The starting design is a 94-residue minibinder modelled against a TnsA endonuclease N-terminal domain-containing protein from Pseudomonadota. Its fourth strand pairs with a target strand, and its first helix lies alongside. None of these binders has been made or tested, so every structure and binding effect is a prediction.

Target: MQPATRKVVHRSPAHTVRLLNLPHLQDEAIEADSSVERDFVHCAALFTLTRAIKAQPFKLSLKASSYTPDFAVKFADGSCAVVEVKPEKFVDSYQELFAHARRQLAERGMLFFVVRDTRLRHGGLMERALIIRRYAKGVCRLADQQLAKTMVAEAGGTVSIMSLREAGVPLEVILYLVAHRQLMLGADLRYESKDLVYLPNVGEEGACHALQFGRWLDI

Starting design: SPLADQFPDELLFFVKNYARVLGDQELLREILENALSLEERQEGGATVYFITFRENDGDLQVLVAYINEYDEAIAGVARAEDRDALAERIRRLA

Structure prediction before any mutation:
């Protein structure tokens, strides 16, 4: 006789789950514990070389304690960035912890970044990231998508938003392509008329993708 | 054919992940094989999904999933008679 208790525990009105879905990036949704962690995920998902994001990826054993980083980000070249998302006002009090974590992760070939709420929320960055993420669910004419990609490629990999729009590419198509990581914006994700759009993966020779990610997000 | 074959892609993606996070593969199977109805409601930029399904041994259950324009989701499962209480709780959390 099978106990009935298992079906009751998971299925009461008091039990809810909050998930971030990134269907254009990965099969596994991400459980985010804070609004700043949510903000980081939306930004990281817009980097064209991001391959996977995992919340609470592993526990580090430190001398007198243990520490679970907020995220691990894996990139197309196999490199990994381990990320702690922390409110600015608490960063200084954790510097010893972060130094220990950075050293252990470096021994394993991983970069470690501390991402501050003030960086993610600076100058409208998060508002723009969320707008771009909204357009990921849109439906766009294939002809407009192809025109945009062709124009950027024929211009040598960079063209202004204004040039695309003057050619008849709607802004929503440009942002759709950015959300799907088929085009790229600069570090602050600006998309006004003067701002530039790039081919994806315009990176530096000799820098791993995790380092390029850190430079792109300015962390 | 199962009703789940007609679910929007965003809902299928969510249901699979919800079951995975809960560690409840039976829930996934019950929804994918035995869903009886799907109701959708628009609430601003979000869609609220109601999936009614029957557990293997009897009672009608409902999954209520709020999914916003950023693919952020809040969801829970209750007996069908508790649907409104669950929907209200999810709305407050959204």

Binder D71, A73 and A75 form backbone hydrogen bonds with target N21, L19 and V17, respectively. Around this seam, acidic binder residues meet target R11, R38, R134 and K137. Each mutant makes one swap in the best design so far, and only improvements are carried forward.

Mutant 1. Binder R79, on strand 4, has no lasting target contact. What does R79L do to binding?

Result: Predicted binding is essentially unchanged. Leucine also stays clear of the target, which probably explains why losing the charge matters little.

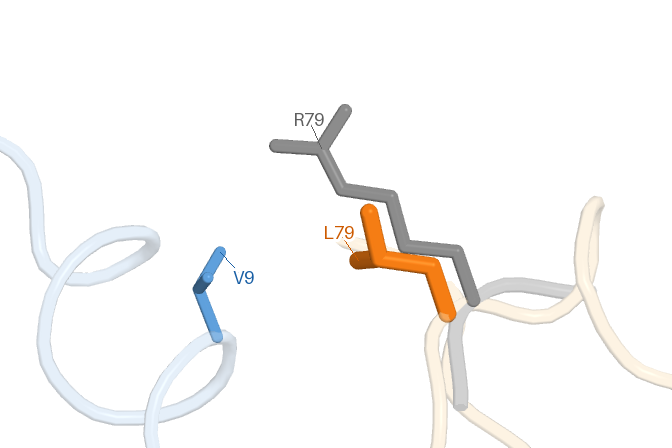
R79L near target V9, with the old side chain gray, the new one orange and the target blue. Only one of the repeated predictions is pictured each time, with dashes for its possible hydrogen bonds; the text follows the consensus of the predictions, so the two can differ.

Mutant 2. Binder D24, in a loop, forms a salt bridge with target R11. Does D24E bind more poorly, as a colleague suggests?

Result: No, predicted binding is comparable. The longer glutamate only grazes R11, suggesting that this bridge is dispensable.

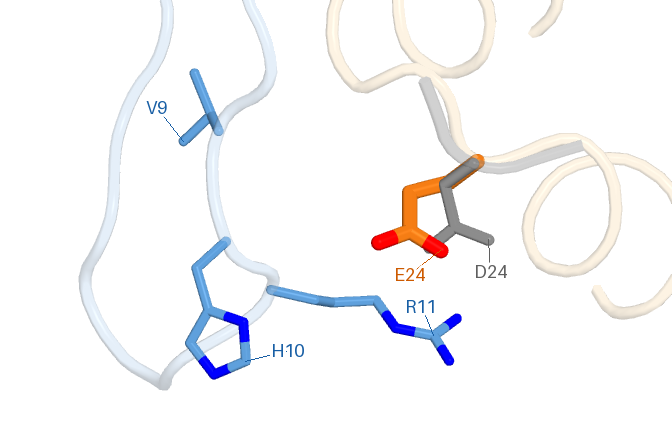
D24E beside target V9, H10 and R11.

Mutant 3. Binder E81 sits in a loop without engaging the target. Would E81D help or hurt?

Result: Neither, in the model. Aspartate keeps the charge and likewise finds no partner.

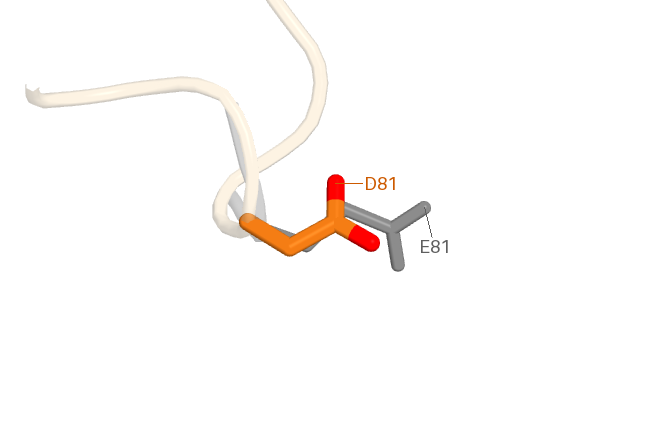
E81D, with no target residue near enough to draw.

Mutant 4. Binder A73, on strand 4, pairs its backbone with target L19. How does A73R affect binding?

Result: It severely impairs predicted binding. The binder no longer has a reliable placement on the target. A long, charged side chain may not fit where the strands meet.

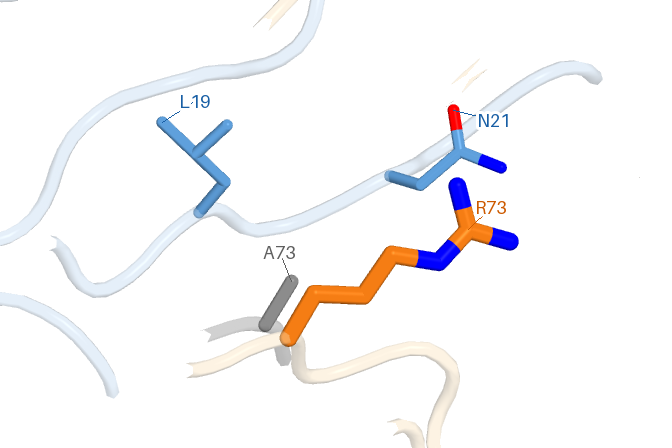
A73R with target L19 and N21.

Mutant 5. Binder E26, on helix 2, just brushes target R11. Is it true that E26K weakens binding?

Result: No, computed binding is similar. Lysine makes no persistent contact, so the position seems too peripheral for charge reversal to matter.

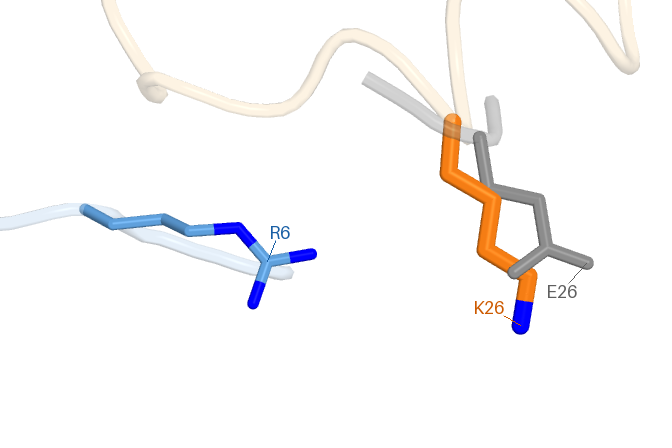
E26K near target R6.

Mutant 6. Binder R89, on helix 3, rests against target A14. Would R89K help or hurt?

Result: Neither, by prediction. Lysine only skims target A14 and T16, but it remains flexible and positive, which may suffice.

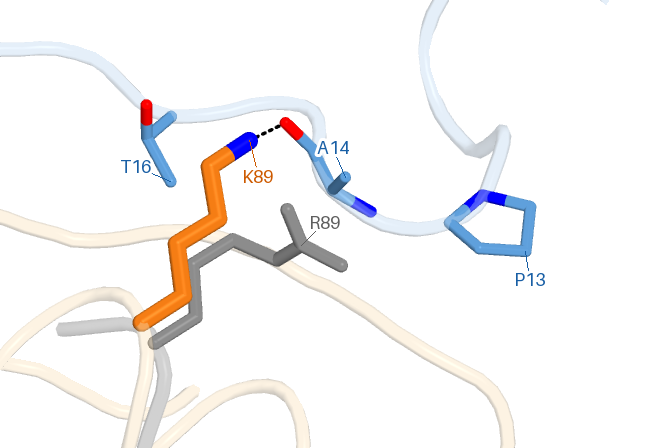
R89K with target P13, A14 and T16.

Mutant 7. Binder E30, on helix 2, forms a salt bridge with target R11. What does E30Q do?

Result: It leaves predicted binding about the same. Neutral glutamine gives up the bridge, perhaps cheaply because binder D24 and E55 also pair with R11.

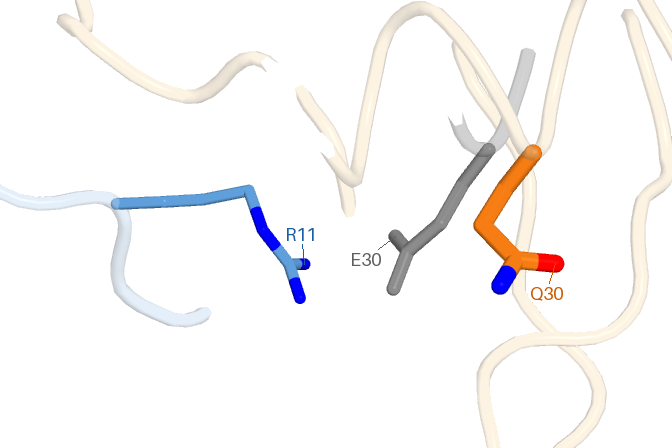
E30Q beside target R11.

Mutant 8. Binder D24 is another of those partners for target R11. A colleague expects poorer binding from D24Q; do you agree?

Result: Modelled binding is comparable. Glutamine lightly touches target V8, V9 and H10. Binder L27 and E30 also lose R11, while binder L22 gains a possibly compensating contact with target V17.

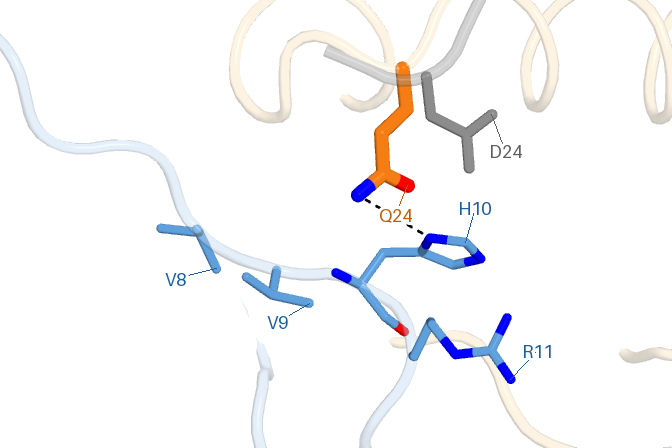
D24Q with target V8, V9, H10 and R11.

Mutant 9. Binder L93, on helix 3, leans on target T16, and its backbone hydrogen-bonds to target R18. Would L93Q help or hurt?

Result: It helps predicted binding and is carried forward. Glutamine keeps the backbone bond and adds a hydrogen bond to T16, whose hydroxyl probably suits an amide better than a hydrocarbon. Binder D82 and R89 also gain packing against target P13 and T16, respectively.

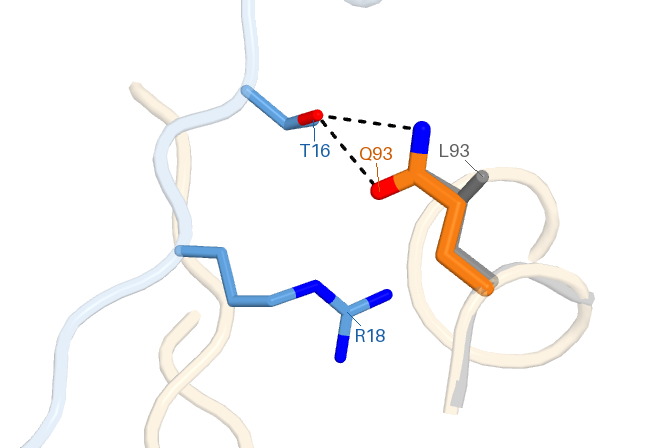
L93Q with target T16 and R18.

Mutant 10. Binder R89 now hydrogen-bonds to the backbone of target P13 and A14 and lies against A14 and T16. What is the effect of R89W?

Result: It impairs predicted binding. Tryptophan retains only the T16 packing, and binder Q93 loses its hydrogen bond to T16. The rigid ring seems to cost more in polar contacts than new helix 1 contacts repay.

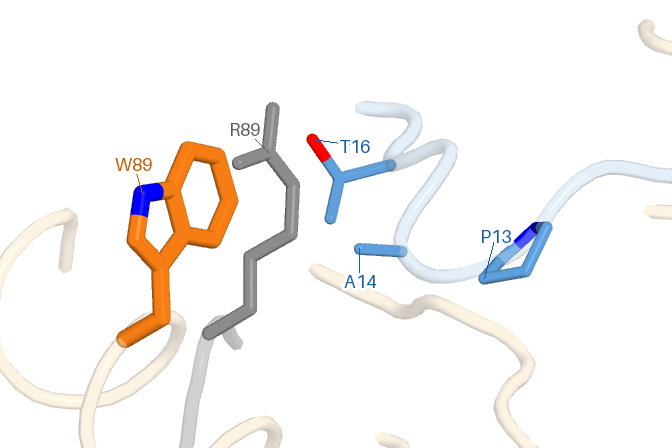
R89W with target P13, A14 and T16.

Mutant 11. Binder Y70, in a loop, sits against the target's helical residues L130 and R134. Is a colleague right that Y70F binds more poorly?

Result: No, the predictions are comparable. Phenylalanine keeps both contacts, so the hydroxyl appears unnecessary.

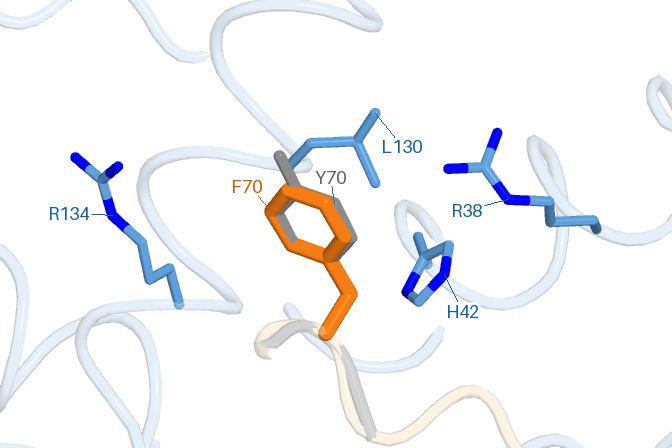
Y70F among target R38, H42, L130 and R134.

Mutant 12. Binder I74, on strand 4, lies against target R18. Would I74W help or hurt?

Result: It hurts, in the model. Tryptophan still touches R18, but binder Q93 loses its backbone bond to that residue, and binder D82 and R89 lose contacts in the target loop at P13 and A14. The extra bulk may displace helix 3.

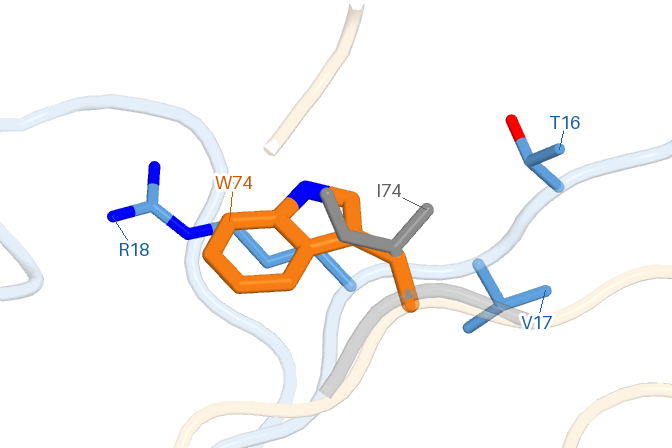
I74W beside target T16, V17 and R18.

Mutant 13. Binder E55, on strand 2, forms a salt bridge with target R11. What does E55Y do to binding?

Result: Computed binding hardly changes. Tyrosine settles against R11, and binder E30 loses its bridge too. Aromatic rings can pack favorably with arginine, which may offset the losses.

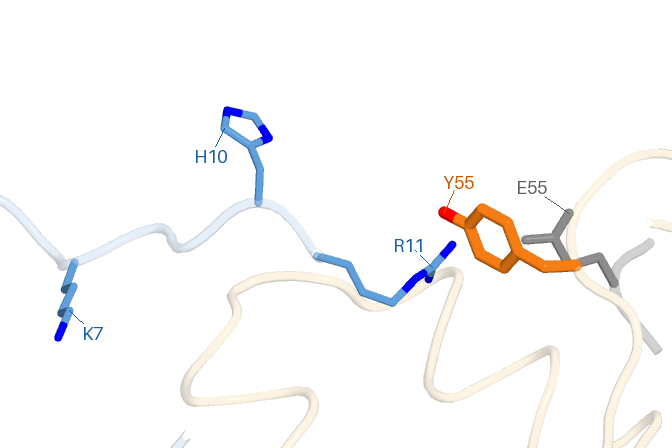
E55Y with target K7, H10 and R11.

Mutant 14. Binder E30 now makes salt bridges with target K7 and R11. Is it true that E30D weakens binding?

Result: No, predicted binding is much the same. The shorter aspartate holds neither partner, again suggesting that these bridges contribute little.

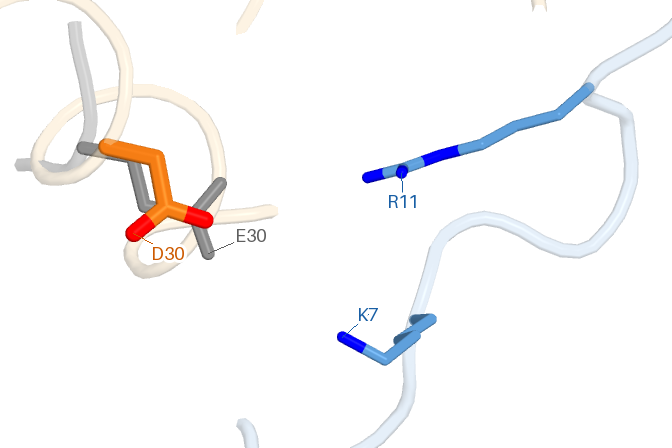
E30D near target K7 and R11.

Mutant 15. Binder Y18, on helix 1, rests on target V17. Would Y18F help or hurt?

Result: It helps modelled binding and joins L93Q in the best design so far. The ring still meets V17, and the backbone of binder L22 gains a hydrogen bond to target H10. The nonpolar valine plausibly prefers a neighbor without a hydroxyl.

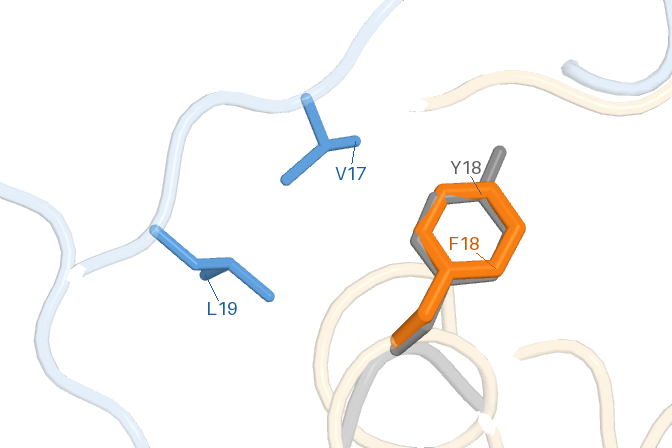
Y18F with target V17 and L19.

Mutant 16. Binder A75, on strand 4, pairs its backbone with target V17. How does A75I affect binding?

Result: It greatly enhances predicted binding and is kept. The pairing persists, but no new contact accounts for the gain. Isoleucine favors strand conformations and may steady this edge of the binder.

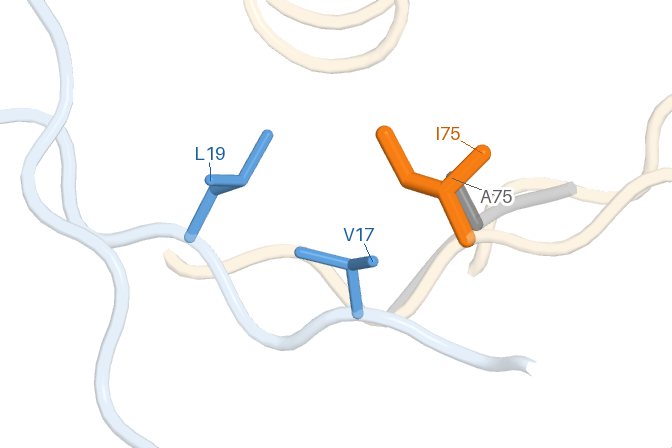
A75I with target V17 and L19.

Mutant 17. Binder A73 still pairs with the backbone of target L19. Does A73Y bind more poorly, as a colleague thinks?

Result: Yes, predicted binding is weaker. The pairing survives, though binder E69 loses its backbone hydrogen bond to target K137. Together with A73R, this suggests little room for a large side chain.

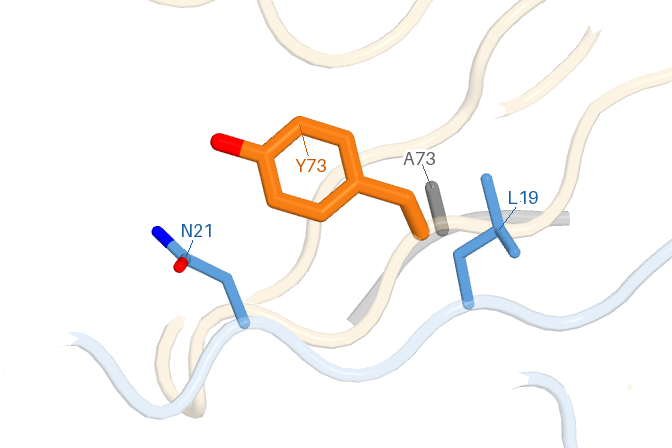
A73Y with target L19 and N21.

The best design overall is mutant 16, which carries Y18F, A75I and L93Q and is predicted to bind far better than the start.

Final design: SPLADQFPDELLFFVKNFARVLGDQELLREILENALSLEERQEGGATVYFITFRENDGDLQVLVAYINEYDEAIIGVARAEDRDALAERIRRQA

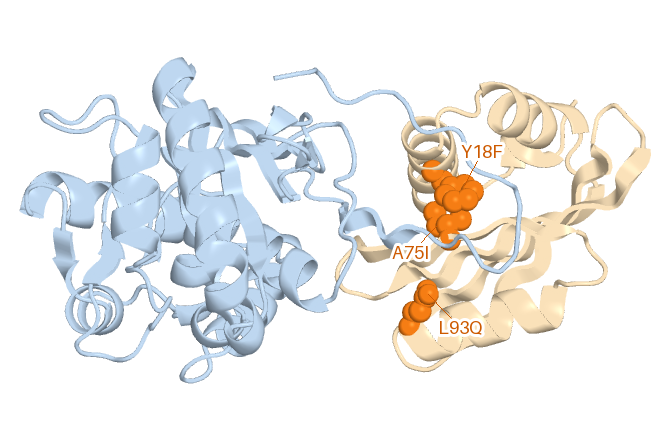
The final complex, with the target pale blue, the binder pale orange and the side chains that differ from the start as orange spheres.

The predictions favor a binder whose fourth strand pairs with target V17, L19 and N21. Along that strand they prefer small alanine at 73, isoleucine over tryptophan at 74 and, above all, isoleucine over alanine at 75. On the flanking helices, they favor phenylalanine at binder position 18 against target V17, and hydrogen-bonding glutamine at 93 beside target T16. Binder position 89 suits a flexible, positive arginine or lysine.

Individual salt bridges to target R11 appear replaceable, and binder position 70 accepts either tyrosine or phenylalanine. Binder D71 and E72 pair with positive target residues, but no mutant tests their importance. What the predictions advise against is misplaced bulk: arginine or tyrosine at binder position 73, and tryptophan at 74 or 89.